Mutations in a minibinder against a Phytophthora cactorum ankyrin repeat domain

The starting design was a 79-residue, three-helix minibinder that lay with its first two helices against the C-terminal end of an ankyrin repeat-containing domain from Phytophthora cactorum. All structures and binding outcomes described here are computational estimates, and none has been measured.

Target sequence: MDGAAAGNHLEVVKWFSAHRSGGCTTAAMDGAAANGHLEMAQWLHEHRVEGCTTAAMDAAGTNGHLDVVKWLHEHRSEGCTTAAMDGAAGSGAFEVLQWLHCNRTEGCSSEAMNYAAGAGLLKIIQWLHRYRH

Starting binder sequence: SNLSEKEKKEMMFVNGVRRLIKSLKEQYDKTDDPEEKKEIREALEILKEYSEENAEETKNPEIKRESERLIRIIEKQLQ

Computed backbone of the complex, before any changes:
């Protein structure tokens, strides 16, 4: 079920949930979130109890899935780590980076600048210097 | 090579900054706009600051040497 959730195979996930009890962990919602599958994350939230970890928002942030980041913020309590902003900085997900800065408190680590510089993302480097220095 | 995860990130930083310095120097030489020149100088100052931090923090002698080389390149451009 975890792999089907990460792969956005909602009918498969529904079938497993109805006919089998095994194979669902936090990896289902974490993987769905990482891959930007908002409807899947919503379905798991409503029909399963396993929940997610900080990896859900961290990976959704890194991969630029702002809709998933916002939904997790509003409906889940697990939160994120500095990896959400660090990853968003390195991937060029500037909208996510700015949203996390304005709406979350976990912040970033020194890795955000390392990642942004490694990717050659000058606007993000300048933004980090101004607002996270 | 078999760099640690930390050293891989430090080298990634060095390589990214090297590319940015080259691009910024080219842009500086091409533009006649004083405001654009000013923005490029500010960007180079930021890159210098973080190169200095990388040079101070790294345990890897090659990464330290490369970071110091980047600092010198920036300093010459800013003169």
């Amino acid at each position: 079920m975890d792999g089907a959730a990460a792969g956005n195979h909602l009918e498969v996930v529904k079938w497993f949930s109805a006919h089998r009890s095994g194979g669902c962990t936090t990896a289902a919602m974490d993987g769905a979130a990482a891959n930007g599958h908002l409807e899947m994350a919503q379905w798991l939230h409503e029909h399963r109890v396993e929940g997610c970890t900080t990896a859900a928002m961290d990976a959704a942030g890194t991969n630029g899935h702002l809709d998933v980041v916002k939904w997790l913020h509003e409906h889940r309590s697990e939160g994120c780590t500095t990896a959400a902003m660090d990853g968003a900085a390195g991937s060029g997900a500037f909208e996510v980076l700015q949203w996390l800065h304005c709406n979350r408190t976990e912040g970033c680590s020194s890795e955000a600048m390392n990642y942004a510089a490694g990717a050659g993302l000058l606007k993000i480097i300048q933004w980090l210097h101004r607002y996270r220095h | 090579s078999n760099l640690s995860e930390k050293e891989k990130k430090e080298m990634m930083f060095v390589n990214g900054v090297r590319r940015l310095i080259k691009s910024l120097k080219e842009q500086y030489d091409k533009t006649d706009d004083p405001e654009e020149k000013k923005e490029i100088r500010e960007a180079l100052e930021i890159l210098k600051e973080y190169s200095e931090e990388n040079a101070e923090e790294t345990k890897n002698p090659e990464i330290k040497r490369e970071s110091e080389r980047l600092i010198r390149i920036i300093e010459k451009q800013l003169q």

On the binder's first helix, Lys9 lay against the target's Tyr115 and hydrogen-bonded to it, while Met12, Phe13 and Leu20 rested on the target's Gly118, Ala117 and Gly120, respectively. The binder's Arg19 hydrogen-bonded to the backbone of that same Gly118. On the second helix, Ala43 met the target's Leu122, Ile46 its Gln126 and His129, Leu47 its Ile125, and Tyr50 its Met113. The binder's Glu49 hydrogen-bonded to the target's His133.

The first variant put arginine in place of the binder's Lys25 and ranked about the same as the start, which remained the running best. Neither side chain at this first-helix position kept in contact with the target, and the charge was conserved. The binder's Lys9 shifted from the target's Tyr115 to Glu111 with no evident effect.

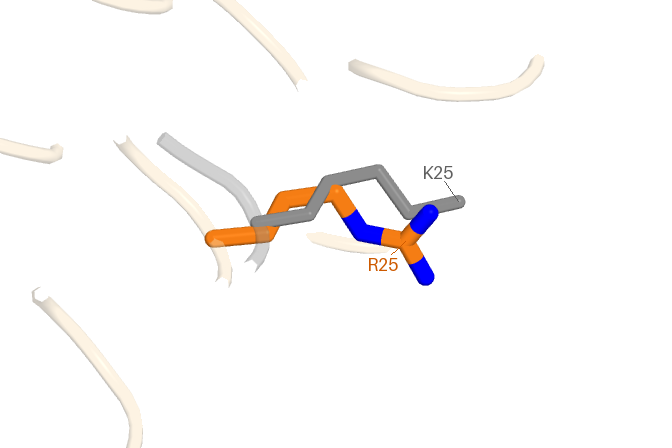
Arginine in place of Lys25, with the old side chain gray and the new one orange; target residues, blue in the close-ups, are too distant to appear. In every panel, a dashed line is a polar contact in that particular model; only those that persist from model to model count as bonds in the text.

With alanine in place of Ser67, on the binder's third helix, predicted affinity increased, and this variant became the running best. Neither residue engaged the target. The binder's Lys9 traded its hydrogen bond with the target's Tyr115 for contact with Glu111, but a similar shift had just proved neutral. The contacts therefore do not explain the gain, which may reflect alanine's greater helix propensity.

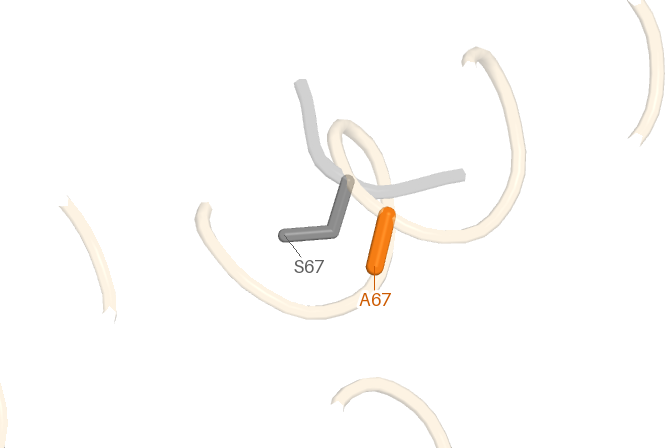
Alanine in place of Ser67, with no target residue near enough to be drawn.

Isoleucine in place of Glu49, on the second helix, came out ahead in the prediction and was carried forward. In the running best, the glutamate had only grazed the target's His129 and His133. The isoleucine merely brushed His129, and the binder's Phe13 lost contact with the target's Asn114. With no new interaction to credit, one possibility is that an uncharged residue suited this edge of the interface better.

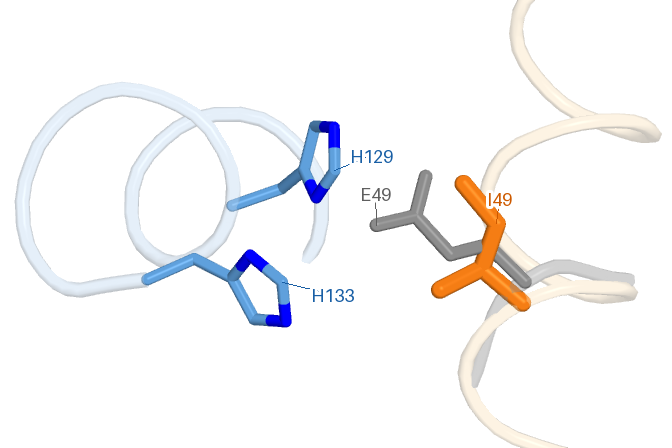
Isoleucine in place of Glu49, beside the target's His129 and His133.

Valine in place of the binder's Leu20 ranked far worse and was discarded. Leucine had rested on the target's loop residue Gly120, whereas valine only skimmed Ala117, Gly120 and Leu122. Glycine leaves the backbone exposed for a partner to cover, and the shorter, beta-branched valine probably could not reach it well.

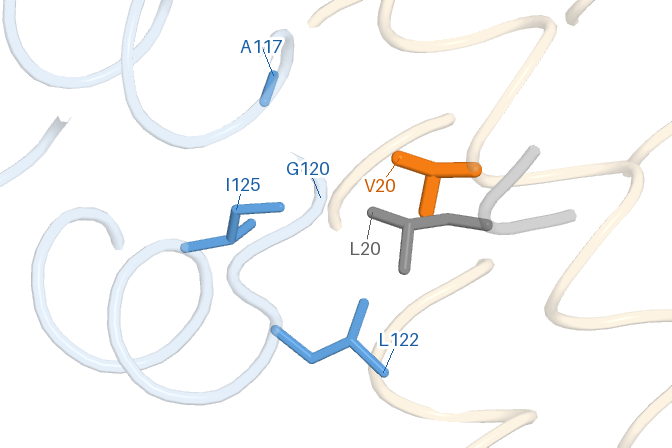
Valine in place of Leu20, with the target's Ala117, Gly120, Leu122 and Ile125.

Asparagine in place of Glu53, on the second helix, left predicted affinity essentially unchanged, so the running best stood. The glutamate's faint contact with the target's His133 disappeared, as did the packing of the binder's Tyr50 against that histidine. Neither interaction appeared to matter much.

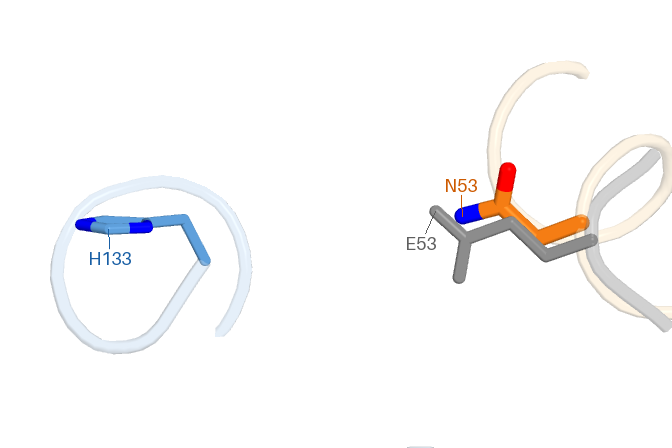
Asparagine in place of Glu53, near the target's His133.

A variant with valine in place of the binder's Ala43 underperformed badly in silico and was dropped. Alanine had sat against the target's Leu122, but valine lay against Gln126 instead. The binder's Phe13 and Leu20 picked up the target's Asn114 and Leu122, respectively, while its Lys9 left Tyr115 and its Tyr50 lost a hydrogen bond to His129. These scattered changes suggest that the added bulk did not fit and shifted the binder.

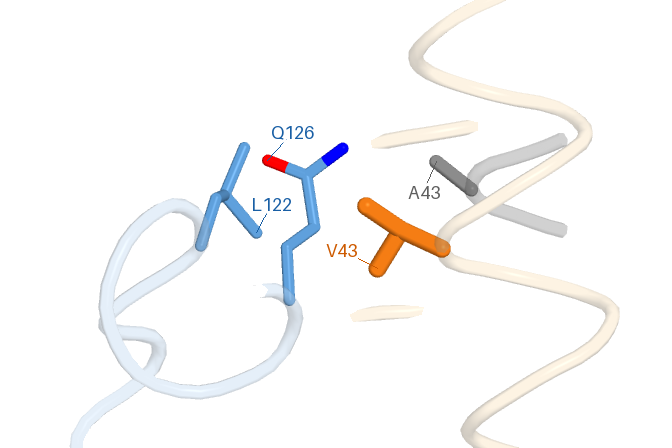
Valine in place of Ala43, with the target's Leu122 and Gln126.

Predicted affinity fell sharply with glycine in place of the binder's Tyr50, and the mutation was not kept. The tyrosine had covered the target's Met113, His129 and His133 and hydrogen-bonded to both histidines. Without it, the binder could not be reliably placed on the target. The ring and its hydroxyl probably served as an anchor, although glycine may also have weakened the second helix.

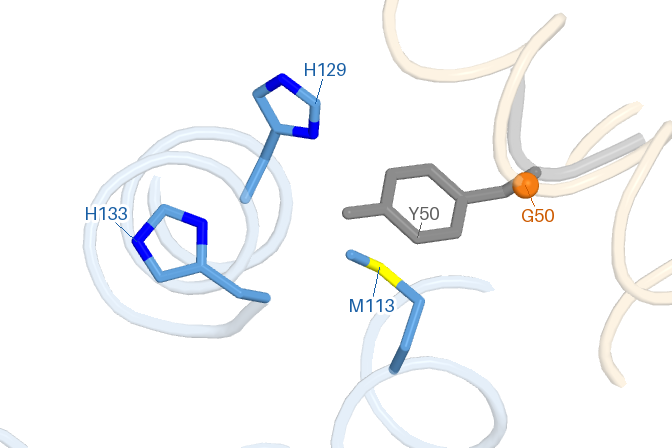
Glycine in place of Tyr50, with the target's Met113, His129 and His133.

Asparagine in place of Gly16, on the first helix, ranked better and became the running best. Glycine had made only glancing contact with the target's Ala117 and Gly118. Asparagine lay against both and hydrogen-bonded to the side chain and backbone of the target's Asn114, so a short amide apparently filled a gap while finding polar partners. The binder's Phe13 moved from the target's Ala117 to Asn114, its Leu20 gained Ala117, and its Leu24 reached Leu122. In exchange, its Lys9 left the target's Tyr115 and its Arg19 lost the hydrogen bond to Gly118.

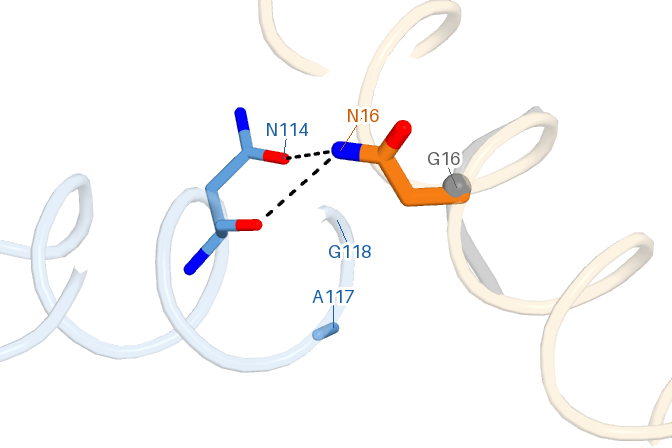
Asparagine in place of Gly16, with the old binder laid onto the new pose and the target's Asn114, Ala117 and Gly118 drawn.

Phenylalanine in place of the binder's Leu20 came out far behind in the prediction and was set aside. The ring kept leucine's contacts with the target's Ala117 and Gly120 and added Leu122 and Ile125. The binder's Ala43 and Leu47 also gained Leu122 and Ile125, respectively, but its Leu24 and Ile46 lost those same partners, and its Asn16 came away from the target's Ala117. The ring may have crowded its neighbors. Taken with the valine result, this suggested a site closely matched to leucine in size and shape.

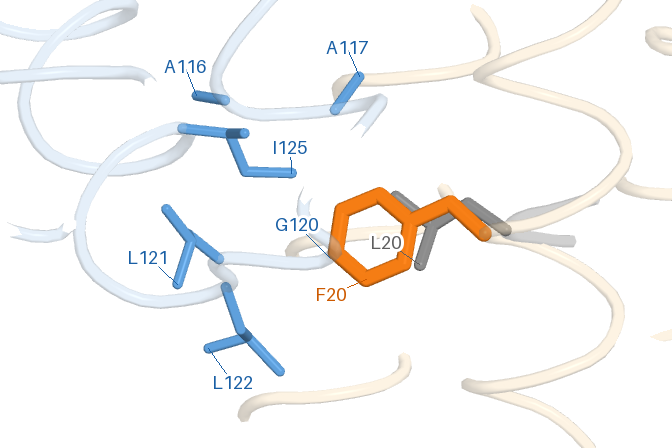
Phenylalanine in place of Leu20, among the target's Ala116, Ala117, Gly120, Leu121, Leu122 and Ile125.

Arginine in place of the binder's Glu53 made no appreciable difference to the ranking and was not retained. The glutamate had by now formed a hydrogen bond with the target's His133. Arginine made no lasting contact, and the binder's Tyr50 again lost that histidine. Since acidic, neutral and basic residues fared alike, this position probably contributed little.

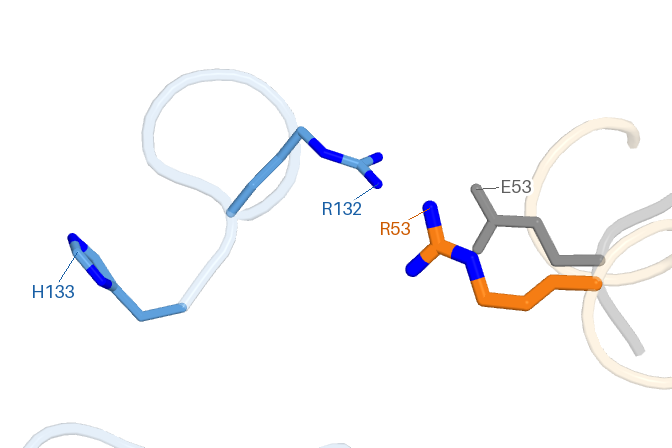
Arginine in place of Glu53, near the target's Arg132 and His133.

A variant combining glutamate in place of the binder's Ile46 with glycine in place of its Tyr50 ranked far worse and was discarded. The isoleucine had lain across the target's Ile125, Gln126 and His129, and the tyrosine across Met113, His129 and His133. The variant yielded no dependable binding arrangement. Glycine at position 50 had done the same alone, so the effect of the glutamate could not be judged.

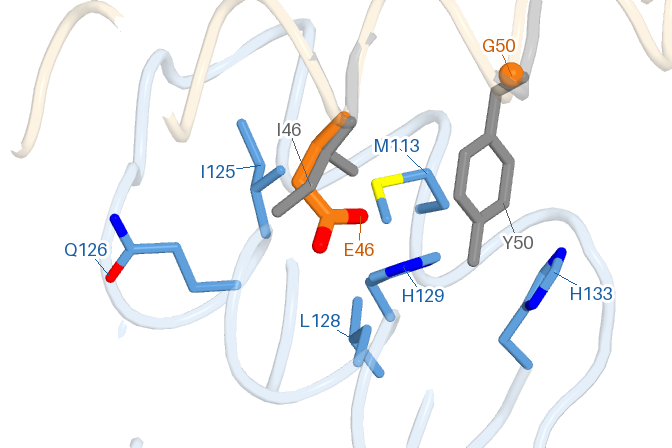
Glutamate in place of Ile46 and glycine in place of Tyr50, laid onto the earlier design's pose, with the target's Met113, Ile125, Gln126, Leu128, His129 and His133.

With glycine in place of the binder's Phe13, predicted affinity decreased, and the running best was unchanged. The ring had leaned on the target's Asn114, which glycine scarcely reached. The binder's Tyr50 formed new hydrogen bonds to Asn114 and the backbone of the target's Ser110. However, its Asn16 lost the bond to the Asn114 side chain, and its Leu20 and Ile46 lost the target's Gly120 and Ile125, respectively. The ring may thus have helped hold the surrounding contacts in position.

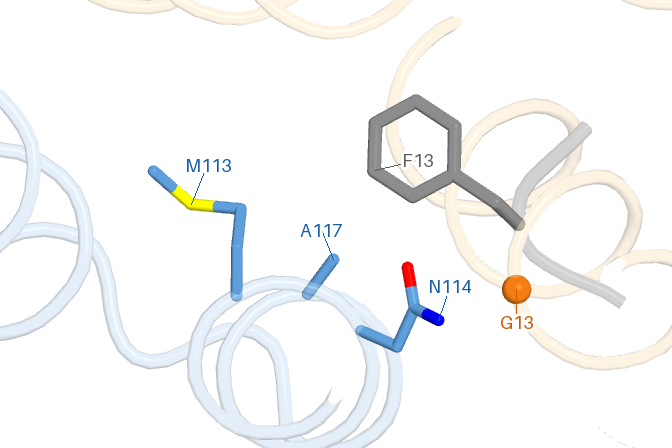
Glycine in place of Phe13, with the target's Met113, Asn114 and Ala117.

Phenylalanine in place of the binder's Lys9 underperformed by a wide margin in silico and was not kept. Both side chains lay against the target's Glu111, so the contacts alone do not account for the drop. A flexible, positively charged residue plausibly suited that acidic neighbor better than a rigid, nonpolar ring.

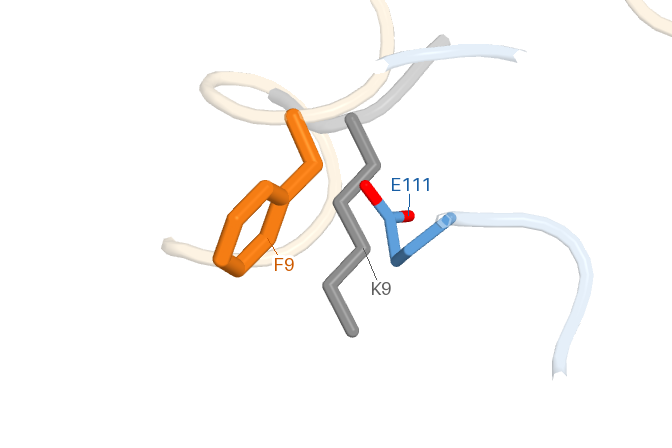
Phenylalanine in place of Lys9, beside the target's Glu111.

Isoleucine in place of the binder's Leu24, together with tyrosine in place of its Gln77, outperformed the running best in silico and replaced it. On the first helix, isoleucine kept leucine's hydrophobic contact with the target's Leu122, which the binder's Ala43 now also touched. Position 77, on the third helix, stayed clear of the target before and after. A snugger fit around Leu122 is a possible explanation, but neither mutation was tried alone, so the gain cannot be assigned to either.

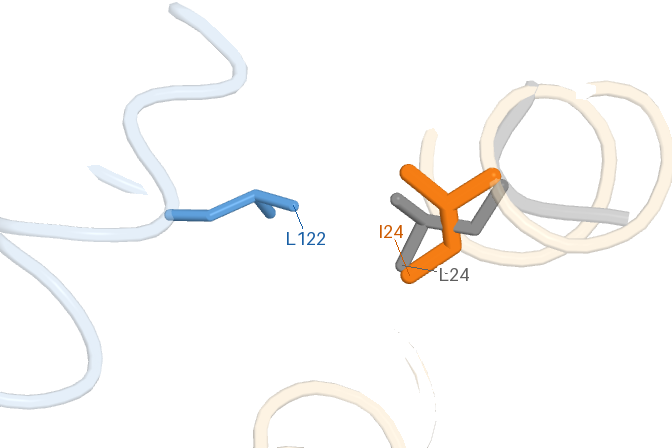
Isoleucine in place of Leu24, beside the target's Leu122.

Tyrosine in place of the binder's Ile49 came out level in the prediction, and isoleucine was retained. Where isoleucine had just brushed the target's His129, tyrosine lay against both His129 and His133, and the binder's Tyr50 gained a hydrogen bond to His129. Extra contact at this edge apparently added little once the glutamate had been replaced.

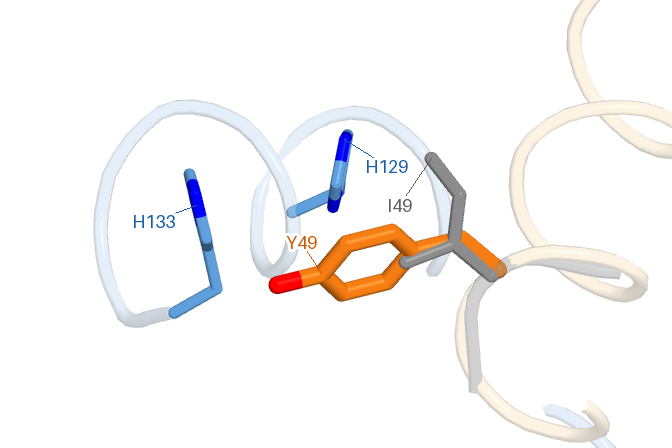
Tyrosine in place of Ile49, with the target's His129 and His133.

Arginine in place of Met12, on the first helix, ranked about the same as the running best and was not carried forward. Methionine had lightly touched the target's Glu111, Asn114 and Tyr115, whereas arginine formed a salt bridge with Glu111. Such pairs often yield little when exposed to water, which may have been the case here.

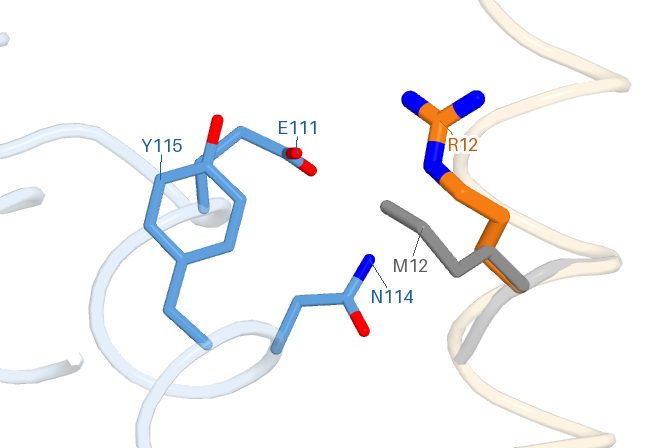
Arginine in place of Met12, with the target's Glu111, Asn114 and Tyr115.

The best design overall carried asparagine in place of Gly16, isoleucine in place of Leu24 and of Glu49, alanine in place of Ser67, and tyrosine in place of Gln77. It ranked far better than the start, and its interface was predicted with confidence.

Final binder sequence: SNLSEKEKKEMMFVNNVRRLIKSIKEQYDKTDDPEEKKEIREALEILKIYSEENAEETKNPEIKREAERLIRIIEKYLQ

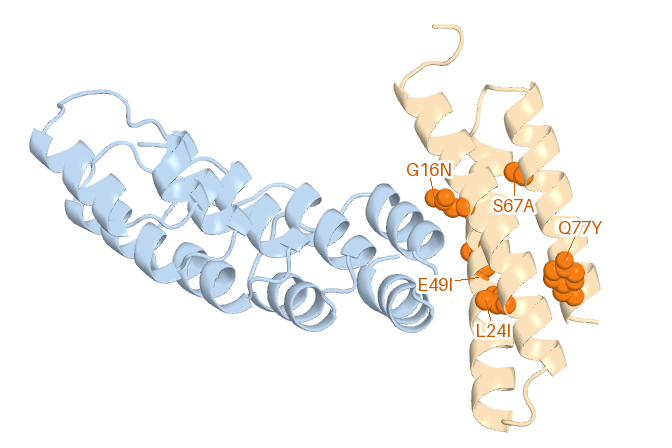
The final complex, with the target pale blue, the binder pale orange and the side chains that differ from the start shown as orange spheres.

On the binder's first helix, the predictions favored lysine at position 9 beside the target's Glu111, phenylalanine at 13 against Asn114, and asparagine at 16 to hydrogen-bond with Asn114 and cover Ala117 and Gly118. They also favored leucine at 20 over the target's Ala117, Gly120 and Leu122, with an aliphatic residue at 24 against Leu122. On the second helix, they favored a small alanine at 43 next to the target's Leu122 and tyrosine at 50 across Met113 and His129. The binder's Ile46 spanned the target's Ile125, Gln126 and His129, its Glu39 formed a salt bridge with Lys123, and its Glu42 hydrogen-bonded to Gln126, although none of these was tested alone. Uncharged residues were preferred at binder position 49 and alanine at 67, while positions 12, 25 and 53 tolerated the mutations tried. The predictions argued against phenylalanine at binder position 9, glycine at 13 or 50, a smaller or larger residue at 20, and added bulk at 43.